# Fitting a nanobody to a DUF4878 domain, edit by edit

The chemical problem at this site was a mixed surface. Greasy side chains from helices and strands lay beside loops rich in glycine, serine and glutamate, so a binder had to cover nonpolar patches without stranding polar groups. The target was a DUF4878 domain-containing protein from Actinomycetota, and the binder was a nanobody. Every structure and binding outcome here came from computer modelling, not measurement.

Target sequence: MRRKPTALALAVALAAAFAACGESDQEQAREVAQDYVEASNEGDFEAVCELYSQQFIEELGVGDCAAFVEENSSGAESELELVDVRAREDVATADIDIVSEGGGPIRVGLRMELNDADEWEIVSLQ

Starting nanobody: QVQLQESGGGLVQAGGSLRLSCAASGSIFRFIDHGWYRQAPGKQREFVAISVGQEKDYAGSVKGRFTISRDNAKNTVYLQMNSLEPEDTAVYYCNVVQFFKLYWGQGTQVTVSA

Predicted starting complex, target first:
């Protein structure tokens, strides 16, 4: 006789509706940037490449994005830390620190754009 | 993976010049960023120069005396150091950033005598 799904489900649905207000683009862009940082730090280059826009992948000029990124990023002893994300209209920029024992941090930028499905994609590493 | 090797260091008299080279090998992607840092004995490694795209920036203490440059065909970056002072004595390290991964060279010693 423990059936309280209705009130909790309504509260969850209302919370989701509140999460979809004016801050949702900022939060969604931050999630993409955080996913990139985590995937990169874990060496999950298939996950990294899933966050790239199709145009950015085409600019790499390779048939296998994950293998290419792995070849061009392996051996480094540094980690990424997400610092800040700012979204404005259909563009977002994430500030990321590259942290290593040898020096730094070095601040880099991640540029993201909304696609036609209203999903944030990485369009350049700055 | 990227490997870096500095060269061109040595002993030089104050007021002299040196040109450091940093040869990059391994998997190099276009438009990587380059930098030079230095470390004097007992100090932390400090910024000297950076090249990001076509933009260049320098530490205030070396501005006007040092110039960073690049030869893409050789995957080599340079630090031209003019009007050297004893305070420029340090181990000089190059670095590159590629896909937000940071790689350091082994360092080359520069010693400037009074």
């Amino acid at each position: 006789m423990r059936r309280k799904p209705t009130a909790l489900a309504l509260a969850v649905a209302l919370a989701a509706a509140f999460a979809a207000c004016g801050e949702s683009d900022q939060e969604q862009a931050r999630e993409v940037a955080q996913d990139y940082v985590e995937a990169s730090n874990e060496g999950d280059f298939e996950a990294v490449c899933e966050l790239y826009s199709q145009q950015f992948i085409e600019e790499l000029g390779v048939g296998d994005c994950a293998a290419f990124v792995e070849e061009n990023s392996s051996g480094a002893e540094s980690e990424l830390e997400l610092v800040d994300v700012r979204a404005r209209e259909d563009v977002a920029t994430a500030d990321i620190d590259i942290v290593s024992e040898g020096g730094g941090p070095i601040r880099v930028g991640l540029r993201m754009e909304l696609n036609d499905a209203d999903e944030w994609e990485i369009v350049s590493l700055q | 993976q990227v490997q870096l090797q500095e060269s061109g260091g040595g002993l030089v008299q104050a007021g002299g010049s040196l040109r450091l080279s940093c040869a990059a090998s391994g998997s190099i992607f276009r438009f990587i960023d380059h930098g030079w840092y230095r470390q004097a004995p007992g100090k932390q490694r400090e910024f000297v120069a950076i090249s990001v795209g076509q933009e260049k920036d320098y530490a205030g203490s070396v501005k006007g005396r040092f110039t960073i440059s690049r030869d893409n065909a050789k995957n080599t970056v340079y630090l031209q150091m003019n009007s050297l002072e004893p305070e420029d004595t340090a181990v000089y390290y190059c670095n590159v950033v590629q896909f937000f991964k940071l790689y350091w060279g082994q360092g080359t010693q520069v010693t400037v005598s009074a």

Numbering is sequential along each chain, with no antibody scheme. Each candidate was built on the reference, meaning the best design so far, and compared with it.

## 1. Tyrosine in place of Val97

The binder's Val97, in CDR3, rested against target Ile98. With tyrosine, the predicted interaction was greatly weakened, and no reliable pose emerged. The ring was probably too bulky for this spot.

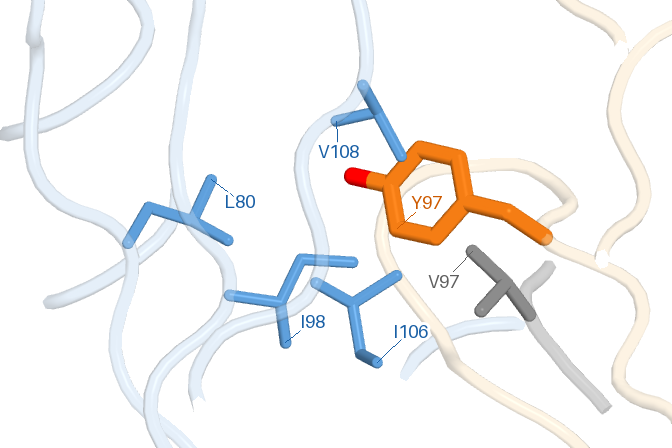
Tyrosine in place of Val97 near target Leu80, Ile98, Ile106 and Val108, with the old side chain gray, the new one orange and target residues blue. Each close-up shows one of several predicted models, with close polar atoms joined by dashes; only those that persist from model to model count as bonds in the text.

## 2. Lysine in place of Phe100

The binder's Phe100, in CDR3, sat among target Tyr36, Leu80, Ile96, Val108, Gly109, Leu110 and Leu125. The lysine variant was predicted to be a far weaker binder and could not be placed confidently. Burying a charge in such a nonpolar pocket was likely costly.

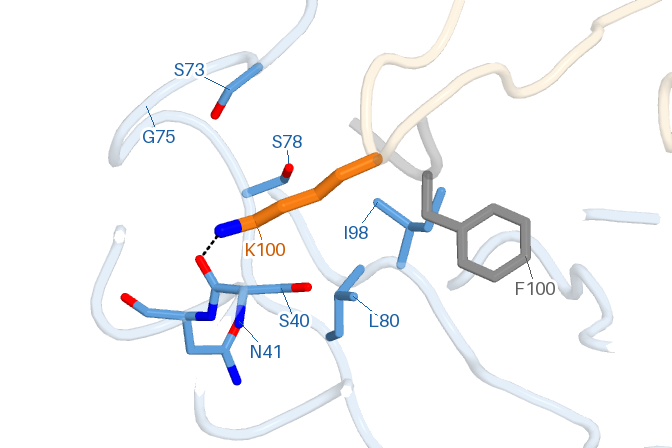
Lysine in place of Phe100, with target Ser40, Asn41, Ser78 and Leu80.

## 3. Histidine in place of Gln98

The binder's Gln98, in CDR3, touched target Asn72 and hydrogen-bonded to its backbone. Introducing histidine kept the predicted affinity about level, so the reference stood. Histidine also touched and hydrogen-bonded to that asparagine, apparently an adequate substitute.

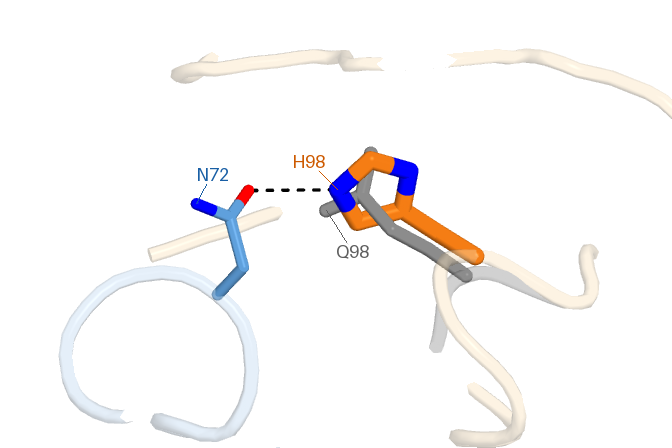
Histidine in place of Gln98, with target Asn72.

## 4. Glycine in place of Phe100

This edit removed the binder's ring from the pocket around target Tyr36, Leu80 and Val108. It yielded a much looser binder in the model, with no dependable pose. Glycine presumably left the pocket empty and the loop floppier.

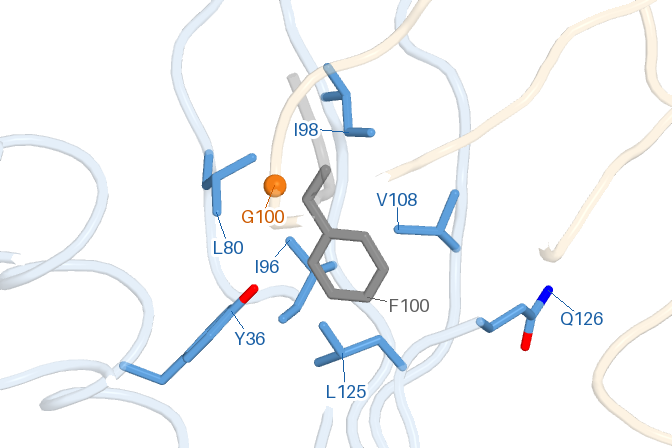
Glycine in place of Phe100, with target Tyr36, Leu80, Val108 and Leu125.

## 5. Leucine in place of Ile28, tyrosine in place of Phe29 and Phe100

In the binder's CDR1, Ile28 grazed target Asn72, and Phe29 lay against target Leu60 and Phe68. Binder Phe100 occupied the pocket. The combined effect on predicted binding was negative.

Binder Tyr100 stayed in the pocket and hydrogen-bonded to the backbone of target Gly109. However, binder Leu28 made no lasting contact, Tyr29 lost target Phe68, and Ser27 lost target Glu71. The CDR1 losses may have mattered, but no single edit could be blamed.

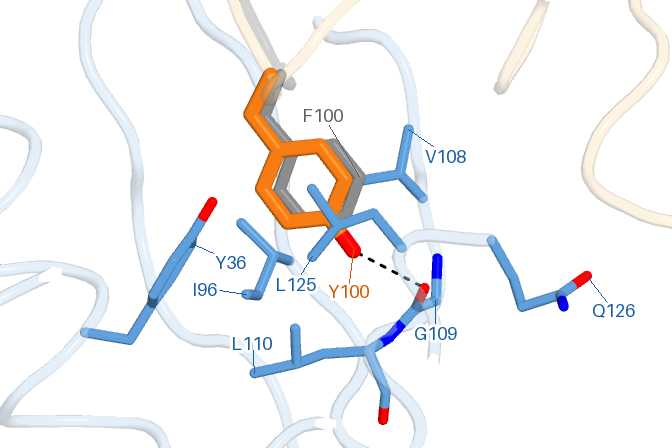
Tyrosine in place of Phe100, with target Tyr36, Val108, Gly109 and Leu110.

## 6. Glutamine in place of Ser27

The binder's Ser27, in CDR1, touched target Glu71 and Asn72 and hydrogen-bonded to the glutamate. Once glutamine was in the sequence, predicted affinity was higher, and this became the reference. Glutamine lay against target Phe68 and Glu71 and bonded to the backbone of Asn72. Its longer reach along that helix plausibly helped.

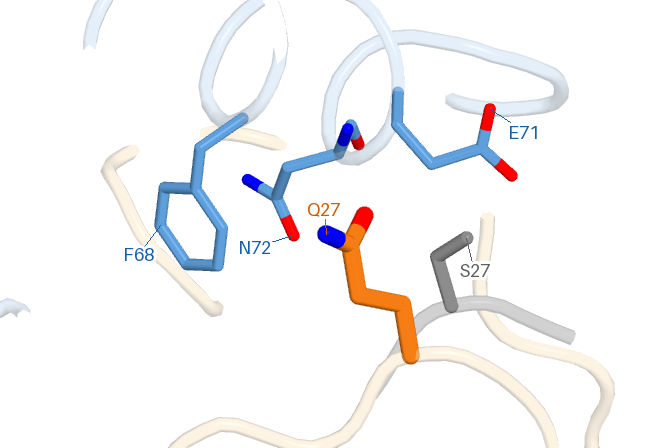
Glutamine in place of Ser27, with target Phe68, Glu71 and Asn72.

## 7. Lysine in place of Tyr103

The binder's Tyr103, in CDR3, covered target Gly75 and Ala76 and hydrogen-bonded to the backbone of Asn72. In the lysine variant, the modelled interaction was weakened. Lysine held no steady contact, suggesting that a flexible chain could not replace a flat ring against this loop.

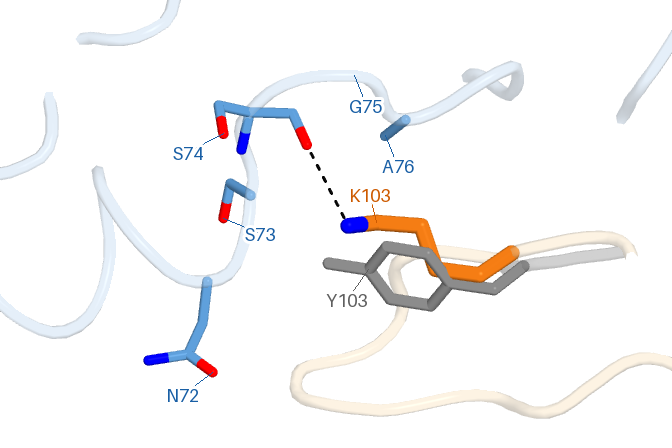
Lysine in place of Tyr103, with target Asn72 through Ala76.

## 8. Arginine in place of Phe29

The binder's Phe29 leaned on target Leu60 and Phe68. The arginine variant was a roughly equivalent binder by prediction and was not adopted. Arginine kept only the Phe68 contact, while binder Gln27 gained a hydrogen bond to target Glu71. A ring seemed dispensable here.

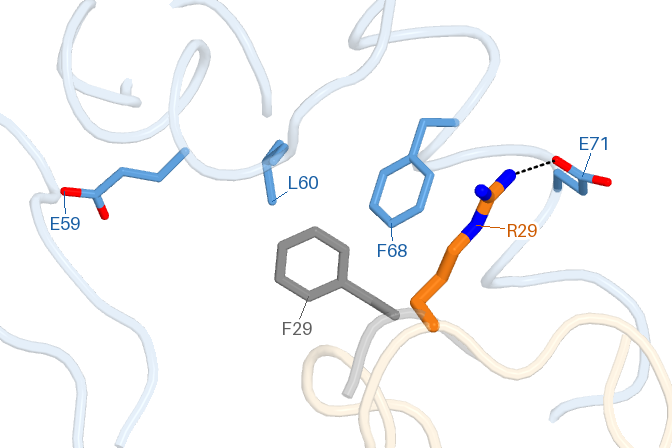
Arginine in place of Phe29, with target Glu59, Leu60, Phe68 and Glu71.

## 9. Glutamate in place of Leu102

The binder's Leu102, in CDR3, touched target Ile98 and Ile106 and made a backbone-to-backbone hydrogen bond with Glu77. Introducing glutamate sharply lowered predicted affinity and left no credible pose. A negative charge probably suited neither the isoleucines nor the acidic neighbour.

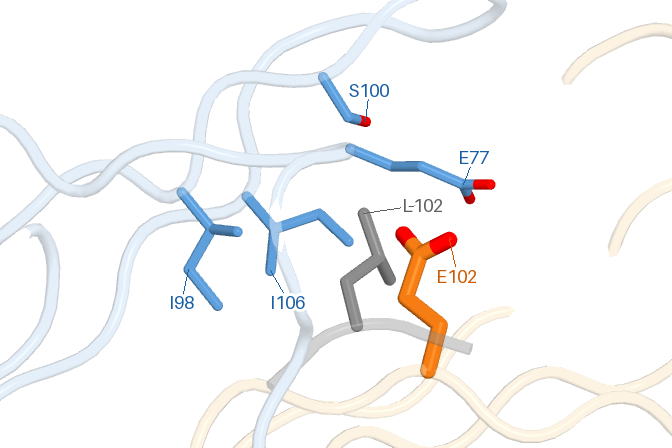
Glutamate in place of Leu102, with target Glu77, Ile98 and Ile106.

## 10. Leucine in place of Phe100

The binder's Phe100 still spanned the pocket from target Tyr36 to Leu110. Leucine yielded a looser predicted binder. It retained target Tyr36, Leu80, Val108 and Leu125 but lost Ile96, Gly109 and Leu110, so it seemed to fill the pocket only partly.

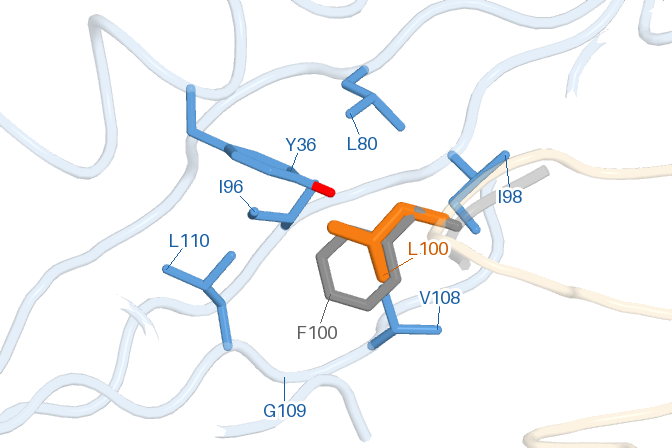
Leucine in place of Phe100, with target Tyr36, Leu80, Ile96 and Leu110.

## 11. Leucine in place of Ile32

The binder's Ile32, in CDR1, only brushed target Leu125 and Gln126. The computed effect of leucine on binding was negative. It made no persistent contact, and binder Gln27 slipped off target Glu71. An indirect change in loop shape was possible, but the contacts did not settle the cause.

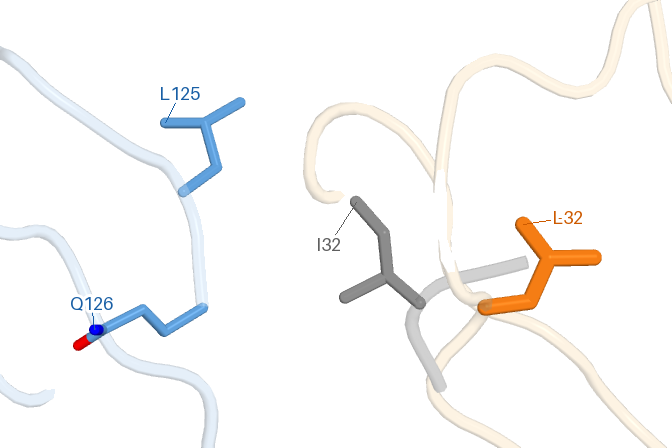
Leucine in place of Ile32, with target Leu125 and Gln126.

## 12. Threonine in place of Phe99

The binder's Phe99, in CDR3, nestled against target Leu60, Phe68 and Leu125. With threonine in the sequence, expected affinity was far lower and the pose was uncertain. Threonine was likely too small and polar for this greasy patch.

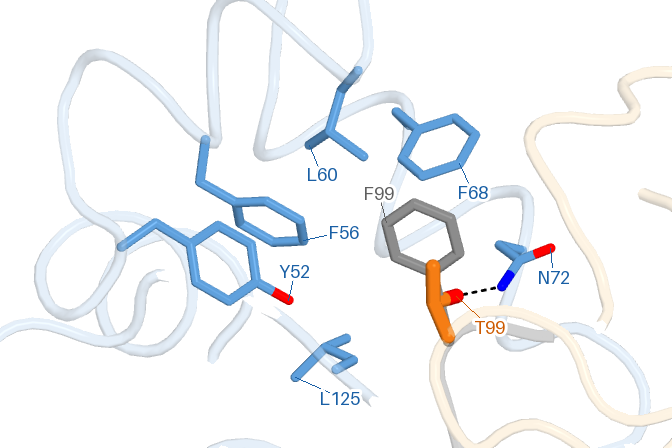
Threonine in place of Phe99, with target Leu60, Phe68, Asn72 and Leu125.

## 13. Valine in place of Ile32, glutamate in place of Asp33, isoleucine in place of Leu102

In the binder, Ile32 skimmed target Leu125 and Gln126, Asp33 skimmed target Val108, and Leu102 contacted target Glu77, Ile98 and Ile106. In this variant, the predicted interaction was severely weakened, with no trustworthy pose. Each edit was chemically conservative, so shape may have mattered, but their effects could not be separated.

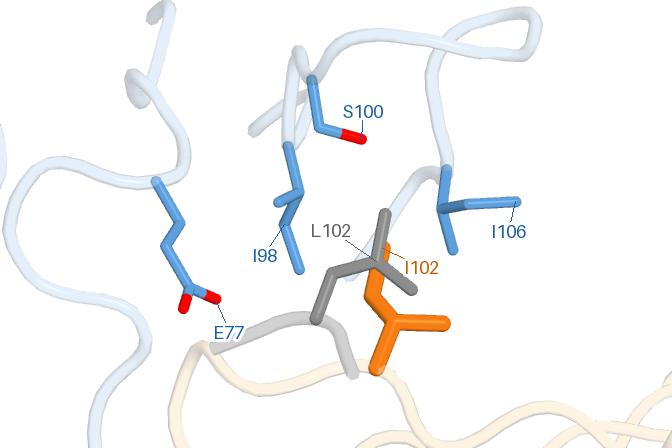
Isoleucine in place of Leu102, with target Glu77, Ile98 and Ile106.

## 14. Isoleucine in place of Phe100

The binder's Phe100 lay in the pocket lined by target Tyr36, Leu80 and Val108. The isoleucine variant was modelled as a far weaker binder, without a convincing pose. Since leucine had cost less, branching next to the backbone probably compounded the loss of the ring.

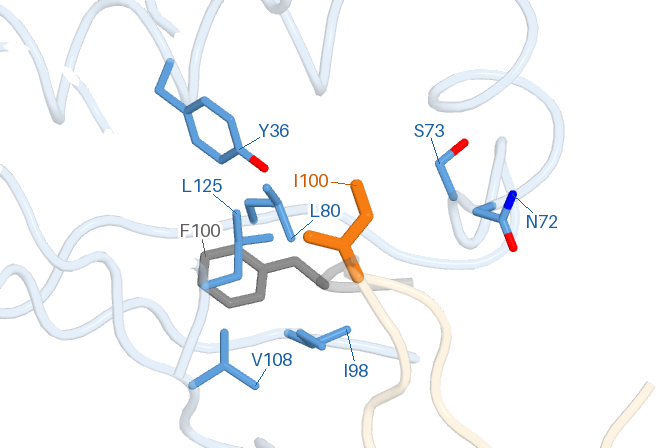
Isoleucine in place of Phe100, with target Tyr36, Leu80, Val108 and Leu125.

## 15. Tryptophan in place of Tyr103

The binder's Tyr103 lay over target Gly75 and Ala76 and bonded to the backbone of Asn72. Introducing tryptophan raised predicted affinity, making this the reference. Tryptophan covered target Ser73, Gly75 and Ala76 and hydrogen-bonded to the backbones of Ser74 and Gly75. Small residues leave backbone exposed, which likely suited a broad ring carrying a hydrogen-bond donor.

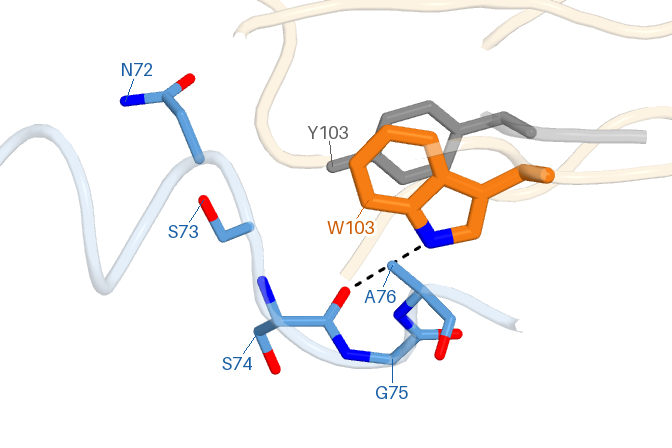
Tryptophan in place of Tyr103, with target Asn72 through Ala76.

## 16. Glutamine in place of Trp103

The binder's Trp103 engaged the target loop from Ser73 to Ala76. Glutamine yielded a much looser binder in the prediction. It made only glancing contacts there, suggesting that hydrogen-bonding ability was insufficient without an aromatic face.

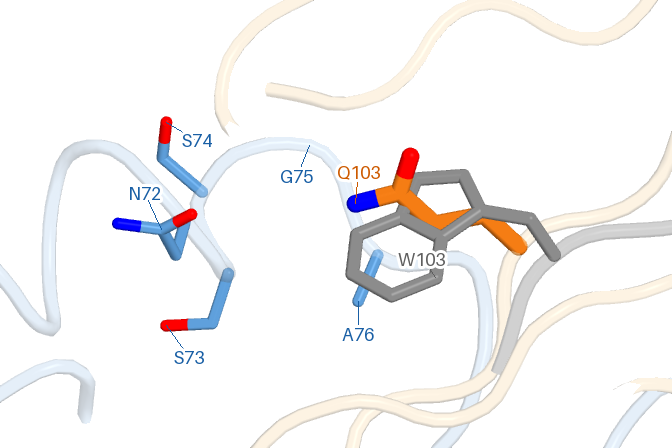
Glutamine in place of Trp103, with target Asn72 through Ala76.

## 17. Isoleucine in place of Phe99

In this reference, the binder's Phe99 touched target Leu60, Phe68, Val69 and Asn72. The predicted effect of isoleucine on binding was negative. It gained target Leu125 but lost Leu60. Being nonpolar probably helped it do better than threonine had, though it lacked the ring's reach.

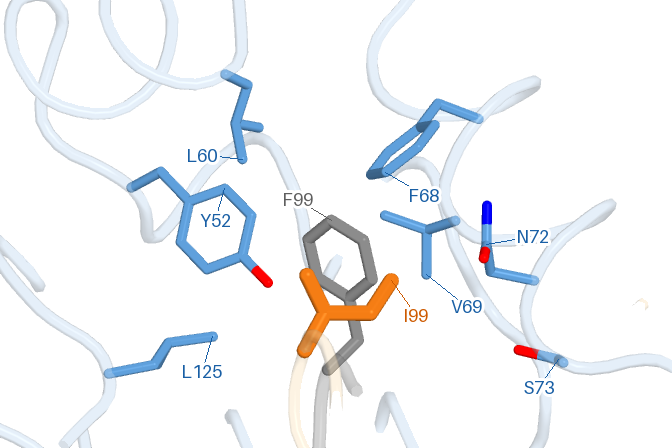
Isoleucine in place of Phe99, with target Leu60, Phe68, Val69 and Leu125.

## 18. Serine in place of Gln27, glycine in place of Gln54, arginine in place of Lys101

The binder's Gln27 touched target Glu71, while Gln54, in CDR2, had no stable contact. Binder Lys101, in CDR3, hydrogen-bonded to the side chain and backbone of target Ser40 and lay against Ser73 and Ala76. With all three edits, predicted affinity was higher, and the candidate became the reference.

Binder Ser27 still touched the glutamate, Gly54 stayed clear of the target, and Arg101 kept lysine's contacts except the side-chain bond. Elsewhere, binder Tyr37 traded target Ile106 for Gly103 and a bond to the Gly104 backbone, and binder Ile50 reached target Ile106. A shift in seating may have helped, but no edit could be credited alone.

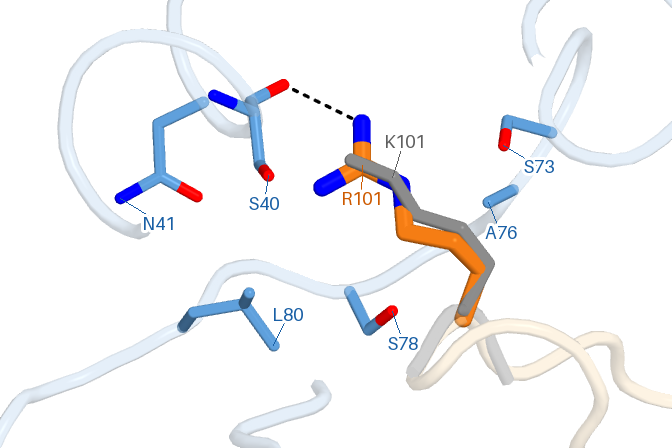
Arginine in place of Lys101, with target Ser40, Ser73 and Ala76.

## 19. Asparagine in place of Gln98

The binder's Gln98 hydrogen-bonded to the backbone of target Asn72. Asparagine greatly weakened the predicted interaction. It bonded to that residue's side chain instead, and binder Tyr37 lost its bond to target Gly104. Histidine had switched similarly at no evident cost, so the contacts did not explain the size of this loss.

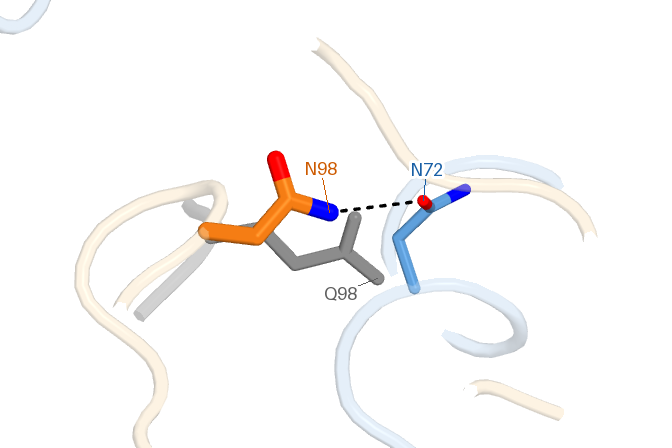
Asparagine in place of Gln98, with target Asn72.

## What this target wanted

Candidate 18 was the best overall, predicted to bind far better than the start, with moderate confidence in its interface. Because binder position 27 returned to serine, its net edits were glycine in place of Gln54, arginine in place of Lys101 and tryptophan in place of Tyr103.

Final nanobody: QVQLQESGGGLVQAGGSLRLSCAASGSIFRFIDHGWYRQAPGKQREFVAISVGGEKDYAGSVKGRFTISRDNAKNTVYLQMNSLEPEDTAVYYCNVVQFFRLWWGQGTQVTVSA

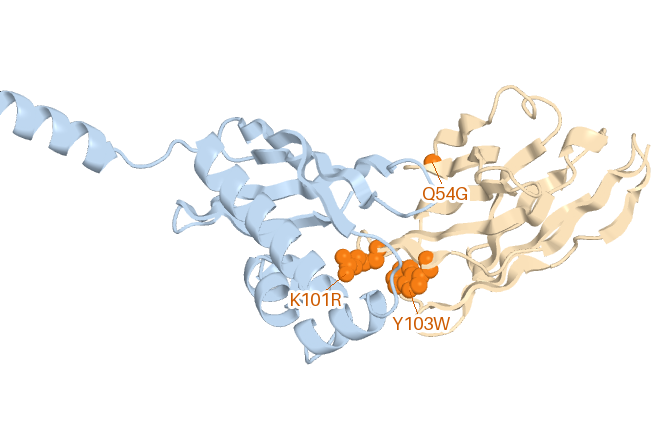
The final complex, with the target pale blue, the binder pale orange and side chains that differ from the start as orange spheres.

The predictions favored an interface carried by three aromatic residues in the binder's CDR3. Phe99 covered the patch around target Leu60 and Phe68, Phe100 filled the pocket around target Tyr36, Leu80 and Val108, and Trp103 lay along the target's Ser73 to Ala76 loop.

Around these, the models favored compact valine at binder position 97, glutamine or histidine at 98, and nonpolar leucine at 102. Lysine and arginine both reached target Ser40 from binder position 101. In CDR1, position 29 tolerated arginine, and glutamine helped at 27 when tried alone, although the best design did without it.

The predictions argued against replacing any of the three rings with a nonaromatic side chain, placing lysine at binder position 100 or glutamate at 102, or crowding position 97. Even mild edits, such as leucine at 32 and asparagine at 98, were predicted to cost affinity.